Target, a RelE/ParE family toxin of a type II toxin-antitoxin system from Bacillales: MNRSIIWLPTVRAKLIQFRSERFTPEETFDFISQVVLEVEDYLMNPIIGKTYMEEFGEYKGITRIVVKKFRIYFEQVDGVFTIVALLFPGEK

Starting binder, a nanobody numbered sequentially along its chain: QLQLVESGGGLVQAGGSMRLSCAASGTISSYIMGWHRQAPGKQRELVAKIGFRRTNYDDSVKGRFTISRDNTKNTVYLQMNSLKVEDTAVYYCAAMNVITRELDYWGQGTQVTVSS

Computed backbone of the complex, before any changes:
Amino acid sequence: MNRSIIWLPTVRAKLIQFRSERFTPEETFDFISQVVLEVEDYLMNPIIGKTYMEEFGEYKGITRIVVKKFRIYFEQVDGVFTIVALLFPGEK
Amino acid sequence: QLQLVESGGGLVQAGGSMRLSCAASGTISSYIMGWHRQAPGKQRELVAKIGFRRTNYDDSVKGRFTISRDNTKNTVYLQMNSLKVEDTAVYYCAAMNVITRELDYWGQGTQVTVSS
Repeated sequence: MNRSIIWLPTVRAKLIQFRSERFTPEETFDFISQVVLEVEDYLMNPIIGKTYMEEFGEYKGITRIVVKKFRIYFEQVDGVFTIVALLFPGEK
Repeated sequence: QLQLVESGGGLVQAGGSMRLSCAASGTISSYIMGWHRQAPGKQRELVAKIGFRRTNYDDSVKGRFTISRDNTKNTVYLQMNSLKVEDTAVYYCAAMNVITRELDYWGQGTQVTVSS
């Protein structure tokens, strides 16, 4: 059965705002692009690895994975994974 | 600016095999890479794409074509087996921006001609 991933527009807008003092703009694009690719590979795998239900804060009760220290929050309905939020490394 | 150059096309008999290569001028690990084709009088269509490791194929080539990538060589491949006359087309390598989902870069194409 088909599996698909939807990134909410607000999530994509936040992701492109990621910055690190150690990265050039090109390195930043490469880094966040690799985060996207790894999240999609992780979720599209029929045997999904470790996931965690958030216990605290705004995203309490929402399932998450961690990729490159980003916390990625998602919902799944009938093979459709919707990325509803993300937190940058070290973000509270 | 990423430049993509396809090679490996040519004339092949139906039932034969051919391997296309796409050499990139820089790092491709951040892109979804793909092969598209355009037959005479038809629209360009996606043939195969590859993300981190997951592949997707058009139904017309599933089981016959295999896409792969070697990020250390910045190269993408299309192994084409059991070729049919209907596979005759110009084959293009493309790189998709995974954030915008736009196809940012295209190669110039390589002709594949399958004779009966």

The site was a mostly helical face of the toxin, with hydrophobic residues such as F29, I32, V36 and L37 lying beside the acidic D30, E40 and D41. The binder's CDR1 sat near target F29 and D30, CDR2 ran from L37 to M44, and CDR3 covered the stretch from F29 to E40. All structures and binding effects described here were computed, and none was measured in an experiment. Each design was compared with its parent, the best sequence up to that point.

Design 1 combined S30Y in CDR1 with G51F in CDR2. Binder S30 had hydrogen-bonded to the side chain and backbone of target D30, while G51 only grazed target L37. The design scored far below the parent and was set aside. It had no reliable pose, so no new contacts could be read. Either aromatic ring may have been too bulky for a place held by a small residue.

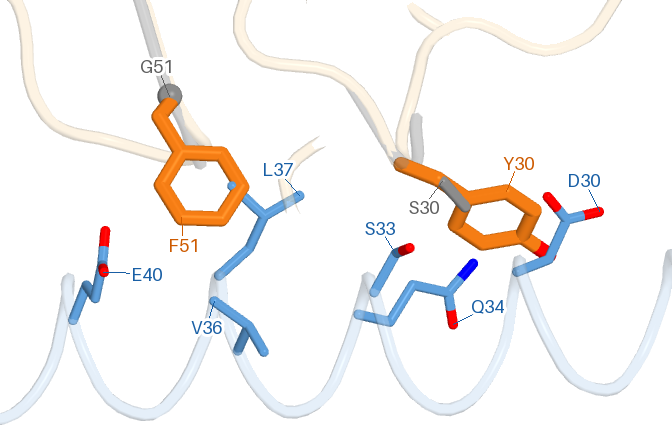
S30Y and G51F laid onto the parent's pose, with old side chains in gray, new ones in orange and target residues, including D30 and L37, in blue. Throughout, dashed lines are the polar contacts of just the one model drawn; a bond that most other predictions lack is treated as absent in the text.

Design 2 paired S30I with R53Y, replacing the serine that bonded to target D30 and a CDR2 arginine lightly touching target D41. It came out far behind in the prediction and was dropped. The binder again could not be placed with confidence. Losing the serine hydroxyl or a positive charge near an acidic patch could have mattered, but the two effects were not separable.

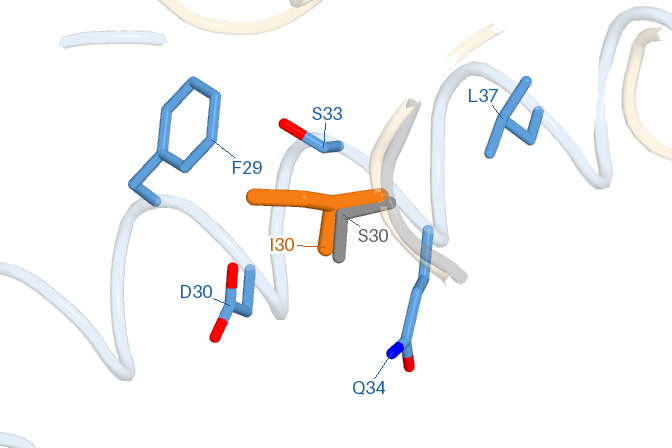
S30I laid onto the parent's pose, near target F29, D30 and Q34.

Design 3 made one change, G51M, at the glycine skimming target L37. The modelled interface deteriorated sharply, and the parent stayed. With no trustworthy pose, the reason could only be inferred: position 51 may lack room for a large side chain, or need the backbone freedom of glycine. The same constraint could have been enough to account for design 1.

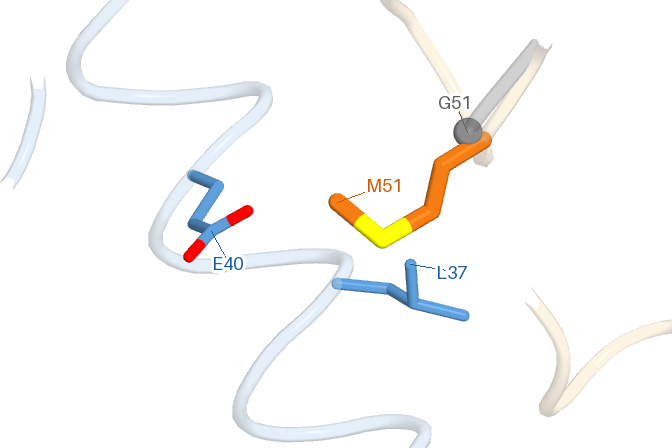
G51M superimposed on the parent's pose, with target L37 and E40.

Design 4 introduced I32A in CDR1, where the binder's isoleucine had rested against target L37. It scored above the parent and took its place. A32 hardly reached L37, but binder F52 gained contact with target E38. Trimming the branched side chain may have let the neighboring loop settle more comfortably against the helix.

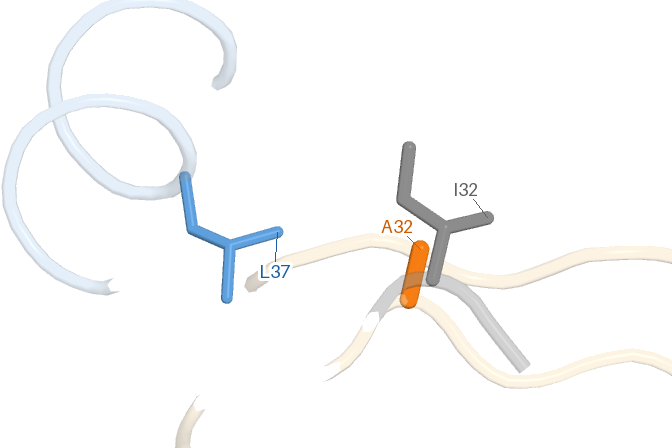
The binder's I32A change beside target L37.

Design 5 joined S30R to E102Q. In this parent S30 lay against target D30, and E102 in CDR3 had no lasting target contact. The prediction was essentially unchanged, so neither change was kept. R30 formed salt bridges with target E26 and D30 and leaned on F29, while binder R53 traded its salt bridge to target D41 for a backbone hydrogen bond. New charge pairs may have offered little net gain, since charged groups must shed some water to meet.

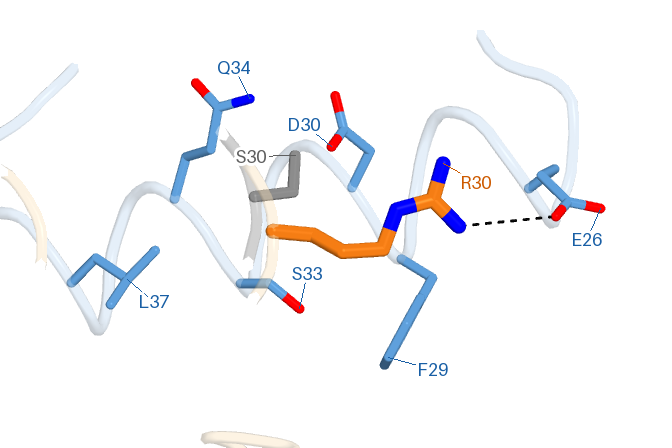
S30R with target E26, F29 and D30.

Design 6 changed two CDR3 neighbors, V98H and I99V. V98 had nestled against target S33, V36 and L37, and I99 against target I32. The design scored about level with the parent, which was retained. The pose shifted, leaving H98 just brushing target R12 and V99 against target W7 and V36. Binder F52 and R53 gained backbone hydrogen bonds to target D41, and binder N97 bonded to target S33. These gains seemed to offset the loss of the R53 salt bridge and of packing at target F29 and D30.

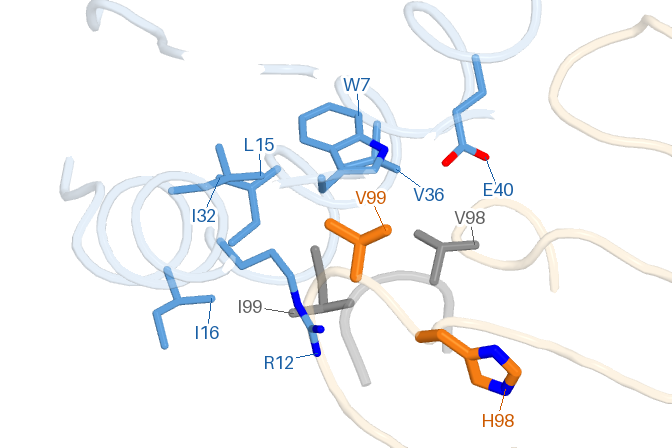
V98H and I99V among target W7, R12, I32 and V36.

Design 7 combined R54S with V98R. In CDR2, R54 had hydrogen-bonded to the backbone of target M44 and lain along M44 and N45, while V98 touched target S33, V36 and L37. The pair came out neither ahead nor behind and was not carried forward. S54 hydrogen-bonded to target D41, R98 formed a salt bridge with target E40, and binder N97 and I99 picked up contacts with target S33. New polar contacts may have made up for the packing given away.

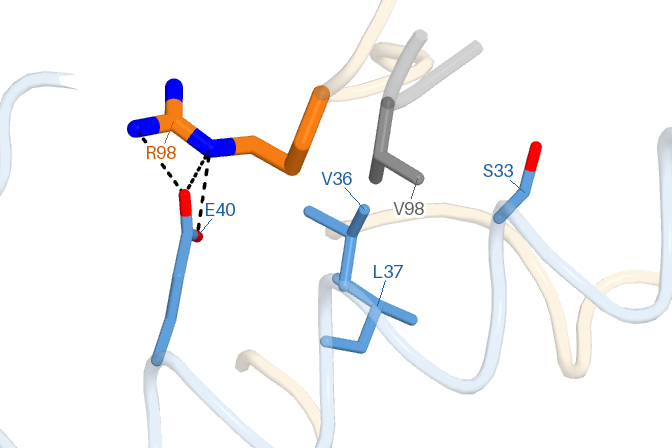
V98R with target S33, V36, L37 and E40.

Design 8 removed two side chains through F52G and R101G. F52 in CDR2 had covered target L37, E38 and D41, and R101 in CDR3 had formed a salt bridge with target E40. The modelled interface improved, and this became the parent. The glycines made only glancing contact, but binder R53 gained a backbone hydrogen bond to target D41, V98 gained one to target R12, and I99 reached target I16. Less bulk or more flexibility probably let the loops seat differently, though neither change could be credited alone.

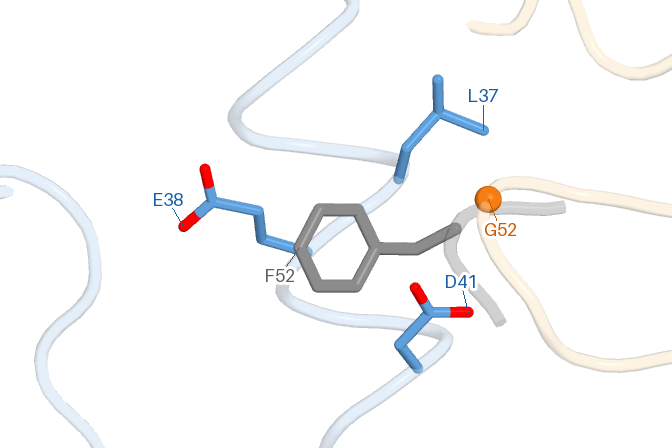
F52G beside target L37, E38 and D41.

Design 9 tried A32V at the CDR1 alanine that scarcely met target L37. It scored below the parent, so alanine stayed. V32 contacted target F29 and L37, but the binder adopted a different pose. Alanine had now outranked both isoleucine and valine, suggesting that a branched side chain here interfered with the fit of the whole binder even as it added local contact.

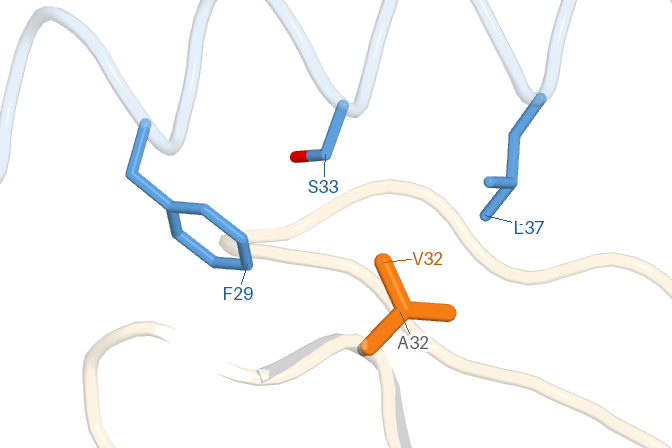
A32V near target F29, S33 and L37, with the parent laid onto the new pose.

Design 10 was V98G. The valine had sat against target S33, V36 and L37, with a backbone hydrogen bond to target R12. This design fell far behind in the prediction and was discarded. No dependable pose emerged. Glycine presumably left that patch of helix uncovered, and it may also have made CDR3 too flexible.

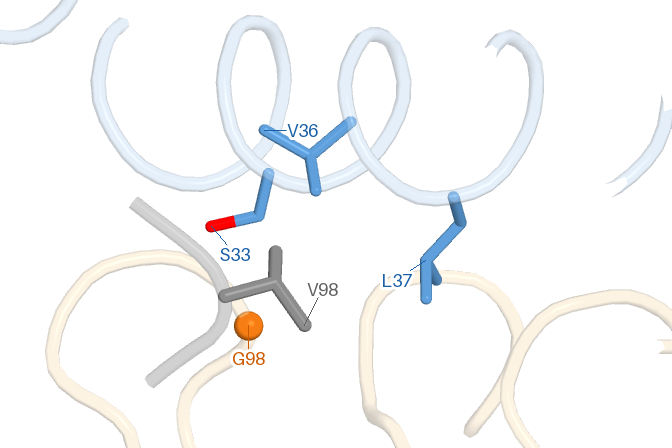
V98G with target S33, V36 and L37.

Design 11 made V98N, replacing the same valine on the same patch with a polar residue of similar size. The modelled interface deteriorated, though less than with glycine, and V98 was kept. N98 preserved the backbone bond to target R12 and the contacts with S33, V36 and L37. Burying an amide against mostly nonpolar groups probably carried a cost. Histidine and arginine had been tolerated earlier, but alongside second changes and with different target partners.

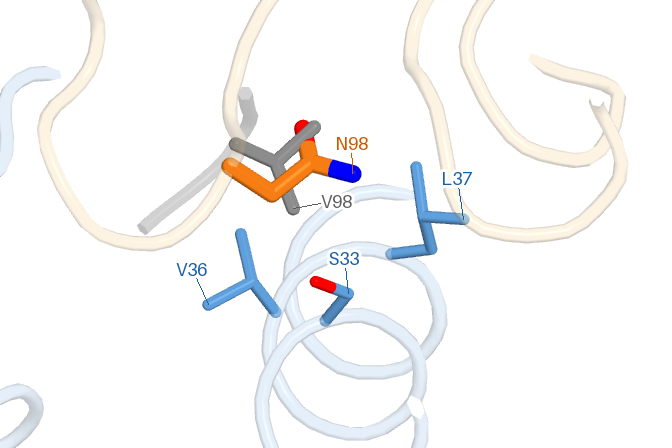
V98N facing target S33, V36 and L37.

Design 12 introduced I99E. The isoleucine had lain among target I16, F29 and I32, with its own backbone hydrogen bond to target R12. The design scored far below the parent and went no further. Its pose was too uncertain to interpret, but a carboxylate would be expected to fare badly when drawn out of water into such a hydrophobic pocket.

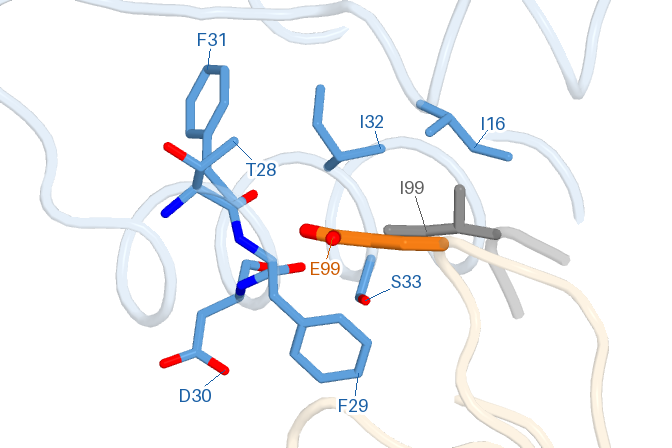
I99E laid onto the parent's pose, among target I16, F29 and I32.

Design 13 coupled R54I with I99D. R54 had touched target M44 and made a backbone hydrogen bond to D41, while I99 occupied the pocket of target I16, F29 and I32. The prediction put it far behind, leaving the parent in place. Once more there was no credible pose. By analogy with I99E, the acid at 99 was the likely cause, and the effect of R54I remained unknown.

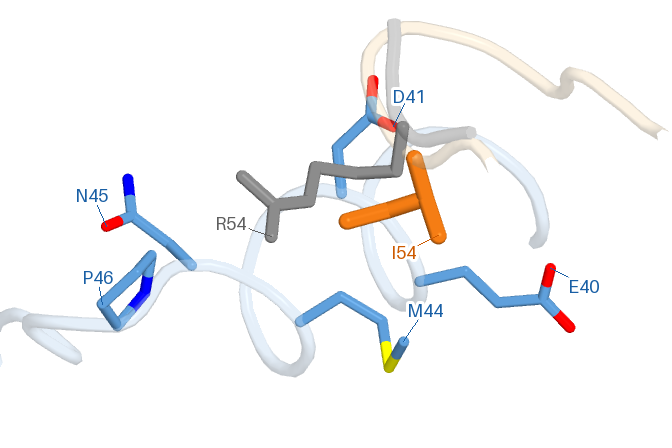
R54I superimposed on the parent's pose, near target E40, D41 and M44.

Design 14 made L103W at a CDR3 position with no persistent target contact. It came out ahead in the prediction and became the parent. W103 made no steady contact either, so the contacts did not explain the gain. An influence on the shape of the loop was possible but untested.

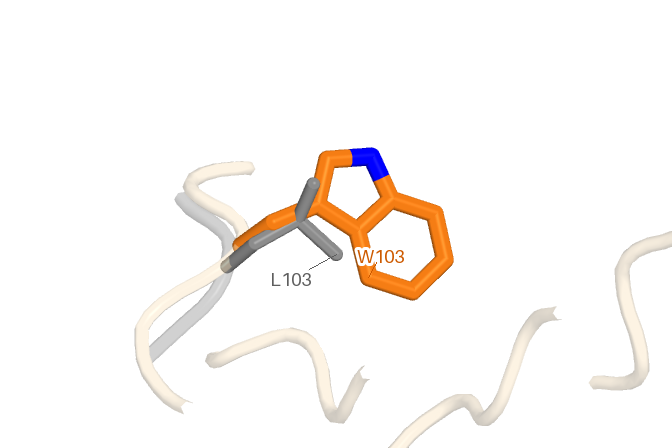
L103W, with no target residue close enough to be drawn.

Design 15 tested G52R, where the CDR2 glycine had lightly touched target L37 and D41. The modelled interface held about steady, and glycine was retained. R52 and R53 both formed salt bridges with target D41, and binder S30 gained a hydrogen bond to target Q34. However, binder R53 and R54 lost their backbone hydrogen bonds to D41. Position 52 could evidently accommodate a long side chain, but the exchange appeared to be an even one.

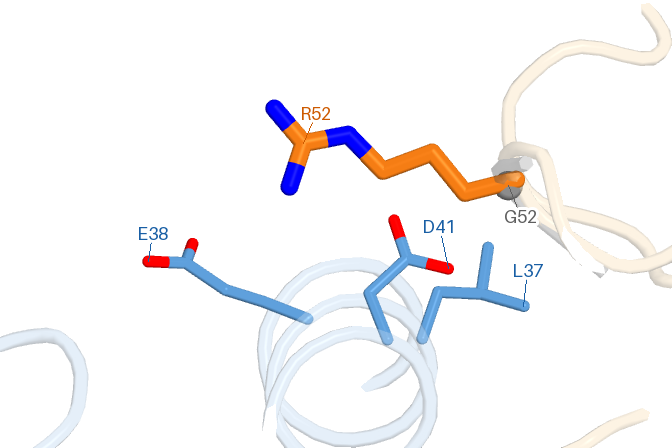
G52R with target L37, E38 and D41.

Design 16 combined I99F and G101E. In this parent I99 contacted target L15, I16, F29 and I32, and G101 just reached target R12. The pair scored far below the parent and was rejected. F99 kept the backbone bond to R12 and most of the pocket, losing target I16 while adding S33 and V36, and E101 still only grazed R12. Elsewhere, binder R54 met target I5, and binder K62 lost a hydrogen bond to target N2. The ring may have fitted poorly, or the glutamate may have been unwelcome near target E40, which had once paired with R101.

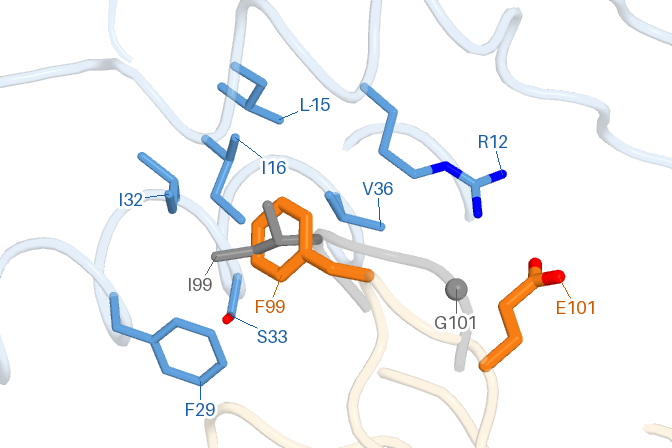
I99F and G101E with target R12, L15, I16, F29 and I32.

Design 17 made R54Y, at the arginine that lay against target M44 and had a backbone hydrogen bond to D41. The modelled interface improved, and the change was kept. Y54 preserved both interactions, rested against target E40 and D41, and hydrogen-bonded to E40. Binder R53 gained a salt bridge with D41, although the bond from binder K62 to target N2 was lost. Tyrosine probably suited this spot by offering both a flat ring for packing and a hydroxyl for the carboxylate.

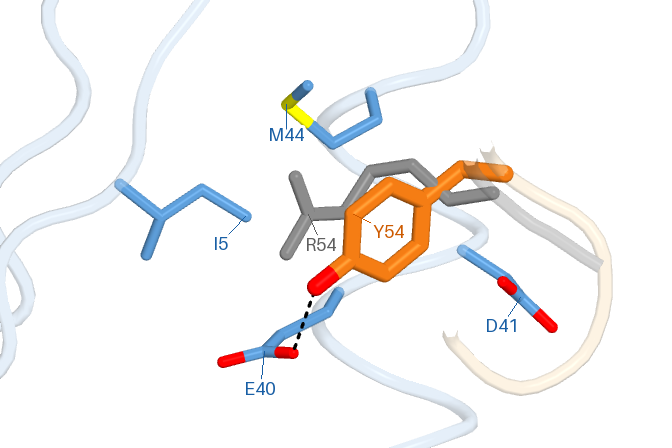
R54Y beside target E40, D41 and M44.

Design 17 was the best of the series and scored far above the start, carrying I32A, F52G, R54Y, R101G and L103W. Its interface was predicted with confidence.

Final sequence: QLQLVESGGGLVQAGGSMRLSCAASGTISSYAMGWHRQAPGKQRELVAKIGGRYTNYDDSVKGRFTISRDNTKNTVYLQMNSLKVEDTAVYYCAAMNVITGEWDYWGQGTQVTVSS

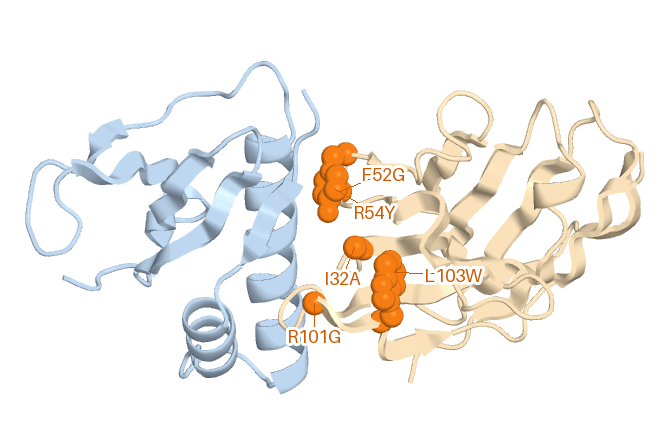
The whole final complex, with the target in pale blue, the binder in pale orange and side chains that differ from the start as orange spheres.

Against this target, the predictions favored an aliphatic center in CDR3: V98 against target S33, V36 and L37, and I99 among target L15, I16, F29 and I32, both with backbone hydrogen bonds to target R12. Beside it, binder Y31 and N97 covered target F29, while binder S29 and S30 hydrogen-bonded to target Q34 and D30, respectively. At the acidic end of the site, the favored arrangement paired binder R53 with target D41 and set a tyrosine at 54 across target E40 and M44. The predictions also preferred alanine at binder position 32, glycines at 52 and 101 taken together, and, for no clear reason, tryptophan at 103.

They disfavored an acid at binder position 99, glycine or asparagine at 98, a large side chain at 51 and a branched one at 32, as well as the pairs S30I with R53Y and I99F with G101E. Designs that added arginine salt bridges at 30, 52 or 98 only broke even. Predicted binding was best served by keeping the hydrophobic center filled and the nearby side chains small enough for the loops to lie along the helix.